Q: What are the target and the starting design, and how do they sit together?

A: The target is a YHS domain-containing protein from the Terrabacteria group, possibly just one domain of it. Every structure and binding effect here is computed, not measured in a laboratory.

Target sequence: MAQAKDPVCGMMVDTETAEHKSEYKGTTYYFCAPGCKRAFDRDPEAYLAEGGESHEGHEHHGHHGHGHH

Starting binder: SVDIDKLIDEYLDKKYPKRAEFYKKVFHRLFKEFKEKRGGKLSKKQQLMAETMIDDSVEAAEKENPNGVTEEDIEKLFKKRLGPMYENMIRMPN

Modelled complex:
């Protein structure tokens, strides 16, 4: 597939023409704009925790419990 | 959760103190739509996005306009560079 979802803005990006990309923990992420790349690079985990994951294995709610500590 | 008006004021006072009042005027205007549509409360992710939008647009505007940055300079770069990110911030689920 030549498209990937920008983990910051949620827009689909053509991976073959994208001008903005980053590698994080072995995965390449693509961005529609330089601001999205900058936001991601500042704190990648903030954008990956809520469905911006490039690794598409479904993680269910089961390990969500008691994260208040 | 952080209020957008408070974030703008506190972030600019801390990071860009010399021109803080100028930048506050611009960014309060730029984030007005978010405040009107979402009530002004920011999730943690939205806070990071707003801070990044401020830094990116200020830094780009100062690089392109070394002799002085106007409100129009910032607004133009904000919309061009950050438009999709801002639209997503408005539409994001909480």
């Amino acid at each position: 597939m030549a498209q990937a979802k920008d983990p910051v803005c949620g827009m689909m990006v053509d991976t073959e023409t994208a001008e903005h990309k980053s590698e994080y923990k072995g995965t390449t992420y693509y961005f529609c704009a330089p601001g999205c790349k900058r936001a991601f690079d500042r704190d990648p985990e903030a954008y990956l925790a809520e469905g911006g994951e490039s690794h598409e294995g479904h993680e269910h709610h089961g390990h969500h419990g008691h994260g208040h500590h | 959760s952080v209020d957008i008006d408070k974030l703008i004021d506190e972030y600019l006072d801390k990071k860009y103190p010399k021109r803080a009042e100028f930048y506050k005027k611009v960014f309060h205007r730029l984030f007005k739509e978010f405040k009107e549509k979402r009530g002004g409360k920011l999730s943690k992710k939205q806070q990071l996005m707003a801070e990044t939008m401020i830094d990116d647009s200020v830094e780009a505007a100062e690089k392109e306009n070394p002799n002085g940055v106007t409100e129009e300079d910032i607004e133009k770069l904000f919309k061009k560079r950050l438009g999709p990110m801002y639209e997503n911030m408005i539409r994001m689920p909480n």

This 94-residue helical minibinder has no reliably predicted placement on the target. It is the current lead until a design outranks it.

Q: Would the binder bind better or worse after Arg81Phe?

A: Neither, it is predicted to be similar. An aromatic ring replaces a positive charge in the binder's fourth helix, and the placement stays uncertain.

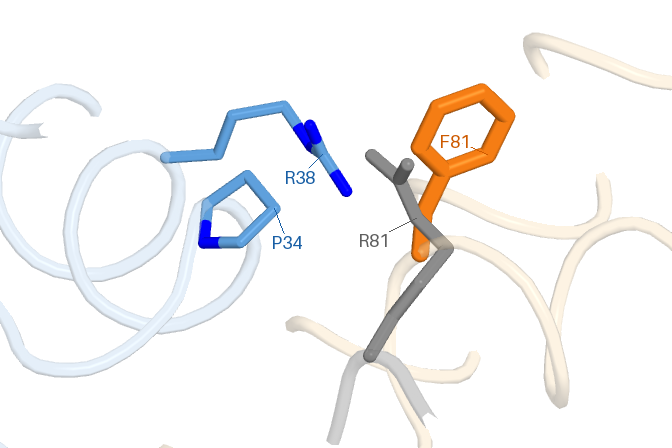
Arg81Phe with the target's Pro34 and Arg38; in close-ups the old side chain is gray, the new one orange and target residues blue. Each close-up shows one of several predicted models, with close polar atoms joined by dashes; only those that persist from model to model count as bonds in the text.

Q: What happens to affinity when Met49Pro is introduced?

A: Predicted affinity falls. Neither version has dependable contacts, but proline lacks a backbone amide hydrogen and may disrupt the binder's third helix.

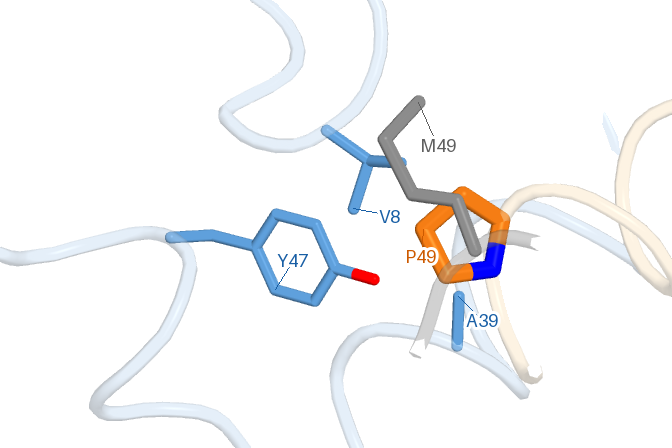
Met49Pro with the target's Val8, Ala39 and Tyr47.

Q: What happens to binding in the Leu48Ile variant?

A: It likely stays put. This third-helix replacement keeps the size and hydrophobicity, and docking remains unresolved.

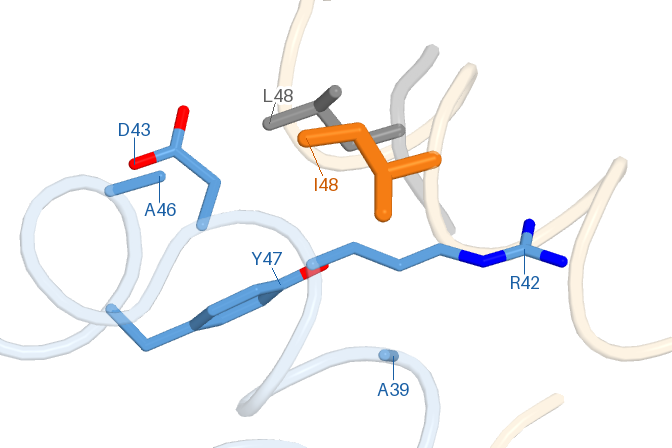
Leu48Ile with the target's Ala39, Arg42, Asp43, Ala46 and Tyr47.

Q: Is the binder improved by Leu82Gln/Met85Arg?

A: It appears not; predicted binding worsens. Two hydrophobic side chains in the fourth helix become polar, one of them charged. That could cost packing, but no trustworthy pose shows which matters.

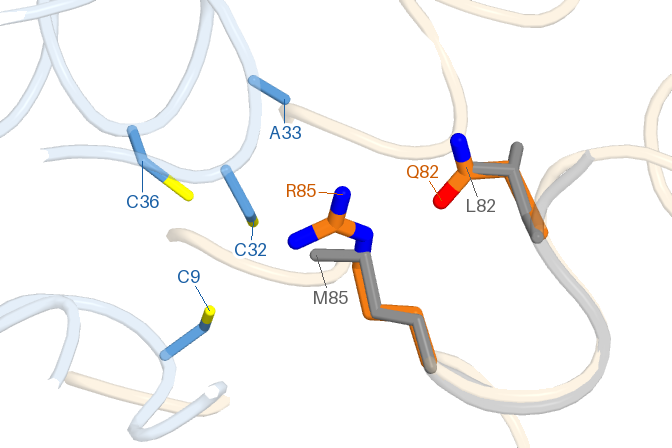
Leu82Gln/Met85Arg with the target's Cys9, Cys32, Ala33 and Cys36, the old binder laid onto the new pose.

Q: In which direction does Leu48Phe shift affinity?

A: Downward; affinity likely drops. Since isoleucine is tolerated here, the larger, rigid ring may fit poorly, though no reliable contacts confirm this.

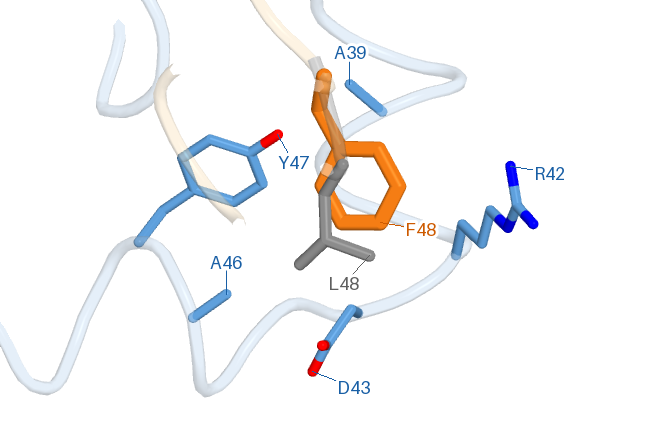
Leu48Phe with the target's Ala39, Arg42, Asp43, Ala46 and Tyr47.

Q: How does Lys45Tyr compare with the current lead?

A: It probably underperforms. The third helix trades a flexible, positive side chain for an aromatic one. With both placements uncertain, the cause is unclear.

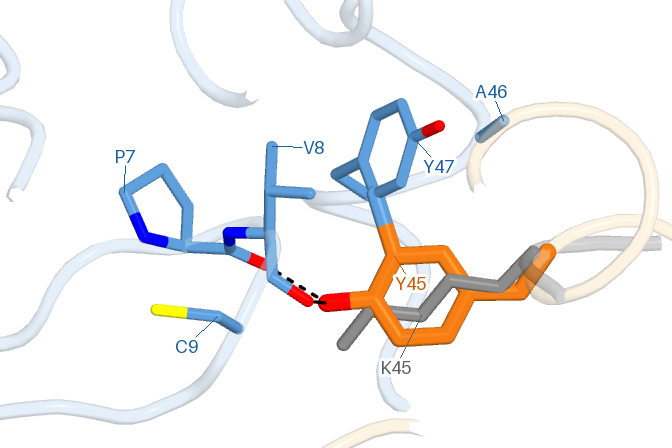
Lys45Tyr with the target's Pro7, Val8, Cys9, Ala46 and Tyr47, the old binder laid onto the new pose.

Q: Is binding better or worse after Gly83Ser/Asn88Arg?

A: Neither, in the predictions. The fourth helix gains a hydroxyl and a positive charge without settling onto the target.

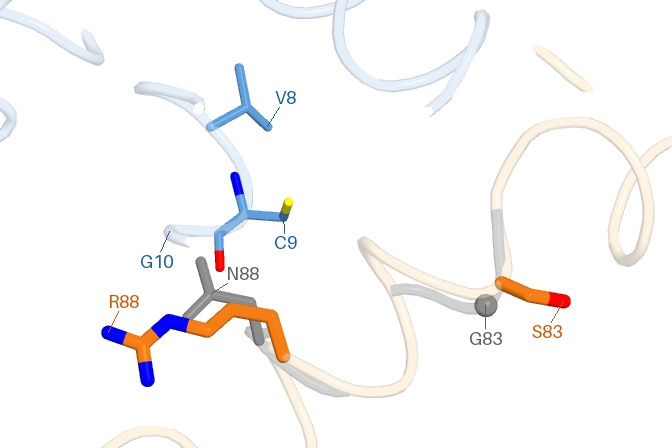
Gly83Ser/Asn88Arg with the target's Val8, Cys9 and Gly10.

Q: What does Glu59Asp do to affinity?

A: Computed affinity holds steady. This third-helix side chain shortens but stays negative, and the binding mode is still undefined.

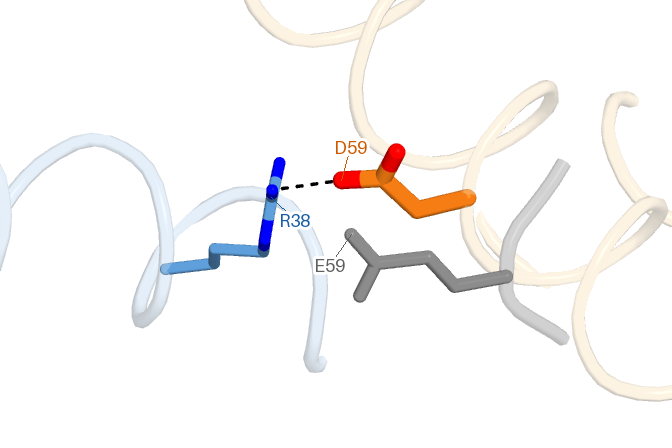
Glu59Asp with the target's Arg38.

Q: What happens to binding with Glu51Ile?

A: It likely stays where it is. Exchanging an acid for a branched hydrocarbon in the third helix yields no convincing pose.

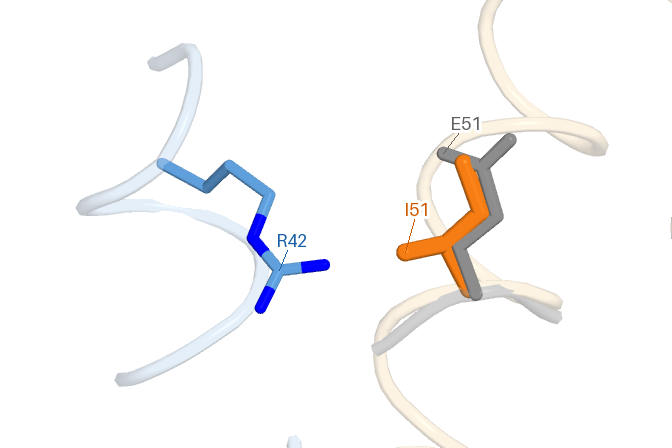
Glu51Ile with the target's Arg42.

Q: Does Arg19Asn/Arg81Glu improve the binder?

A: It appears not; little changes in the prediction. A binder loop loses a positive charge and position 81 reverses its charge, yet the placement remains doubtful.

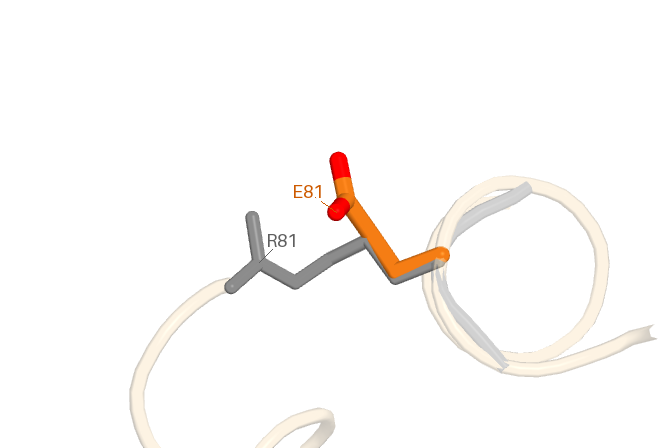
Arg81Glu, the old binder laid onto the new pose, with no target residue close enough to draw.

Q: Which way does Arg81Val move affinity?

A: Neither way; it is likely unchanged. Docking is still unresolved, and on this background position 81 seems indifferent to quite different side chains.

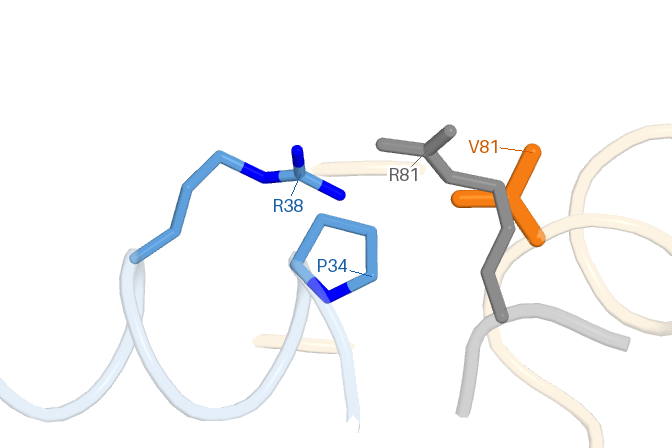
Arg81Val with the target's Pro34 and Arg38.

Q: How does Glu51Ser fare against the current lead?

A: It probably outperforms it by a wide margin, and becomes the current lead. A credible pose emerges, although the binder's Ser51 makes no consistent target contact, so direct bonding does not explain the gain. Isoleucine also removes the charge without helping, which suggests that serine's small size, perhaps with its polarity, lets neighboring residues settle against the target.

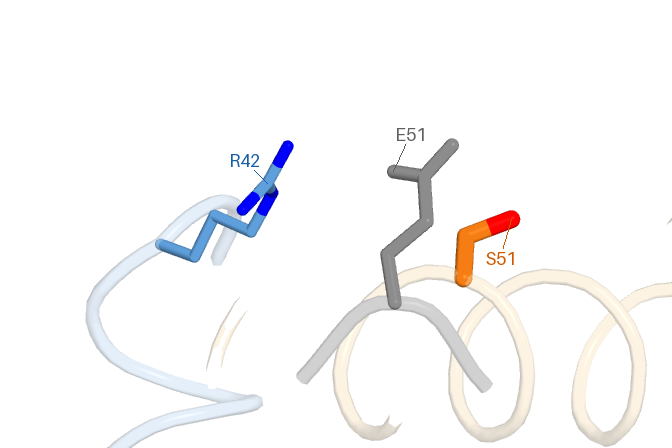
Glu51Ser with the target's Arg42.

Q: Would the binder bind better or worse after Asp56Glu/Pro84Phe?

A: Much worse, according to the prediction. In the current lead, Asp56 in the third helix lies against the target's Arg38 and forms a salt bridge with it, while Pro84 in the fourth rests on the target's Ala33. The variant loses its well-defined placement. A longer acid might misalign the bridge, or the ring might crowd the surface; either could be responsible.

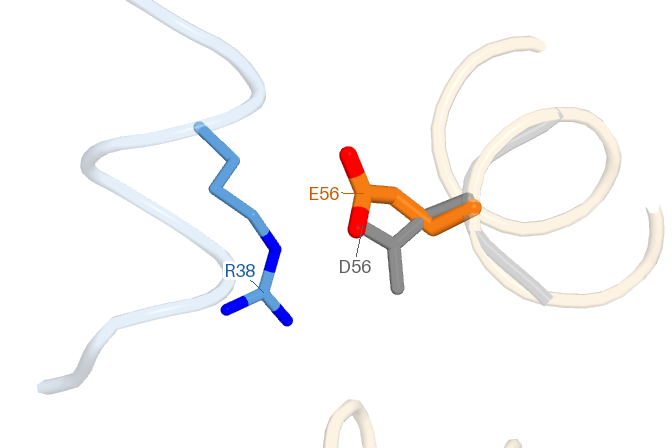
Asp56Glu with the target's Arg38, the variant laid onto the earlier design's pose.

Q: What happens to affinity when Leu82Asn/Asn88Lys is introduced?

A: Predicted affinity rises sharply, making this the current lead, with Ser51 retained. In the fourth helix, Leu82 grazes the target's Gly35 and Arg38, whereas Asn82 grazes only Gly35. Asn88 lies against the target's Cys9 and Met11, and Lys88 keeps only Cys9.

The gain may instead come from a shift in pose. The binder's Lys45 moves its hydrogen bond from the backbone of the target's Pro7 to that of Ala46, and leaves the target's Glu50. The binder's Leu48 moves from the target's Ala46 to Asp43, and the binder's Thr52 gains a hydrogen bond to the target's Arg42. Neither replacement can be credited alone.

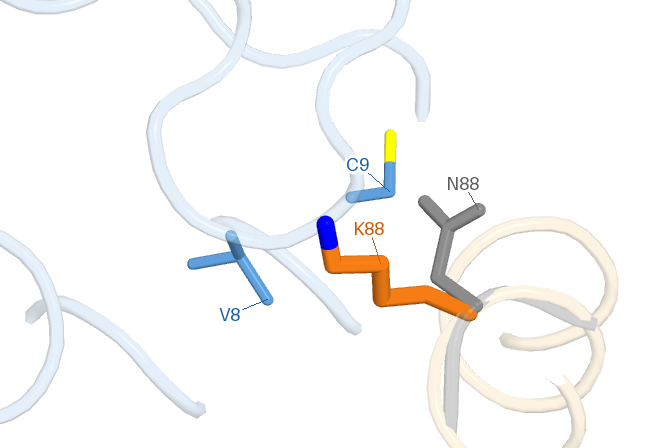
Asn88Lys with the target's Val8 and Cys9, the old binder laid onto the new pose.

Q: What happens to binding in the Pro84Phe/Arg91Val variant?

A: It likely goes down steeply. The binder's Pro84 nestles against the target's Cys9, Met11, Cys32 and Ala33, while Phe84 keeps only Cys32 and Ala33. Position 91, also in the fourth helix, has no lasting contact either way. The pose shifts, returning the binder's Lys45 to the target's Pro7 and its Leu48 to Ala46, and pulling its Met49 off the target's Tyr47. Both designs with Phe84 fare badly, suggesting that this patch prefers a compact ring, though that replacement never appears alone.

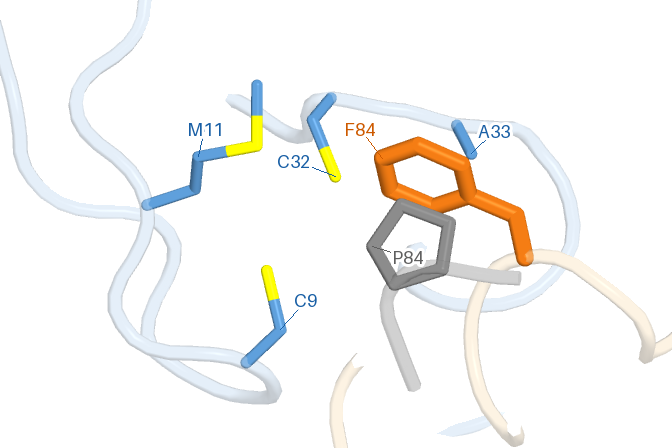
Pro84Phe with the target's Cys9, Met11, Cys32 and Ala33.

Q: Is the binder improved by Ser51Ile/Lys80Met?

A: It appears not; predicted binding worsens greatly. In the current lead, Ser51 brushes the target's Arg42 and Lys80, in the fourth helix, brushes its Ala33. Neither new side chain holds a contact. As the pose shifts, the binder's Lys45 loses its hydrogen bond to the target's Ala46, Leu48 leaves the target's Asp43, and Thr52 leaves the target's Arg38. New packing, including the binder's Met49 on the target's Val8, apparently fails to compensate. This fits a preference for a small residue at 51, but Lys80Met may contribute.

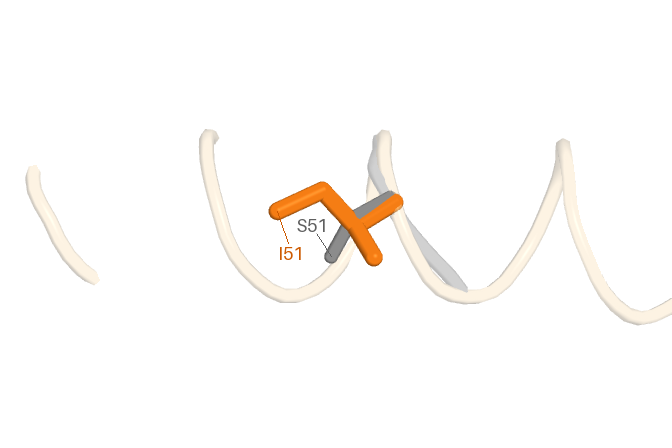
Ser51Ile, the old binder laid onto the new pose, with no target residue close enough to draw.

Q: Which design is best overall?

A: The one carrying Glu51Ser/Leu82Asn/Asn88Lys, which is predicted to bind far better than the start and has a confidently modelled interface.

Final binder: SVDIDKLIDEYLDKKYPKRAEFYKKVFHRLFKEFKEKRGGKLSKKQQLMASTMIDDSVEAAEKENPNGVTEEDIEKLFKKRNGPMYEKMIRMPN

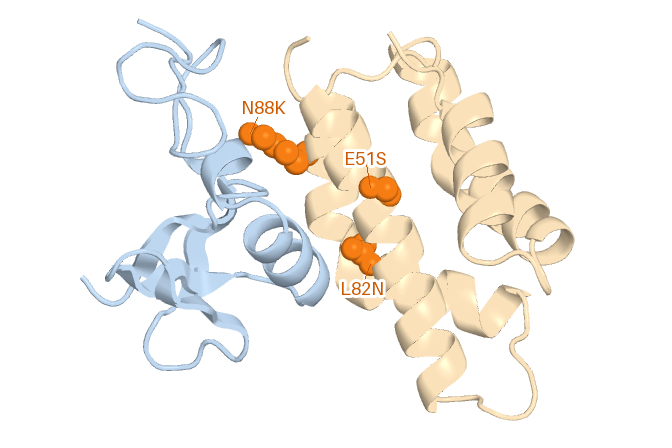
The final complex, target pale blue and binder pale orange, with side chains that differ from the start as orange spheres.

Q: What does this target want from a binder?

A: The predictions favor acids facing the target's helical arginines. The binder's Asp56 and Glu59 form salt bridges with Arg38, and its Asp55 with Arg42. The binder's small, polar Thr52 fits against Arg38, Ala39 and Arg42, hydrogen bonding to the last. The binder's Lys15 also lies near Arg42, a possible repulsion left untested.

Beside these charges, the models favor aliphatic packing, with the binder's Leu48 and Met49 on the target's Tyr47, and Lys45 reaching the backbone of the target's Ala46. In the fourth helix, compact Pro84 covers the target's patch around Cys9 and Cys32, Met85 meets the target's Val8, Gly35 and Ala39, and Lys88 rests on Cys9. The binder's Arg81 lies against the target's Pro34 and bonds to Gly35 backbone to backbone, which may need no particular side chain.

The predictions also favor serine at binder position 51 and the Asn82/Lys88 pair, apparently for how they seat the binder. They argue against proline at 49 and aromatic rings at 45 or 48 and, less certainly because these come in paired replacements, against phenylalanine at 84, arginine at 85 and a longer acid at 56.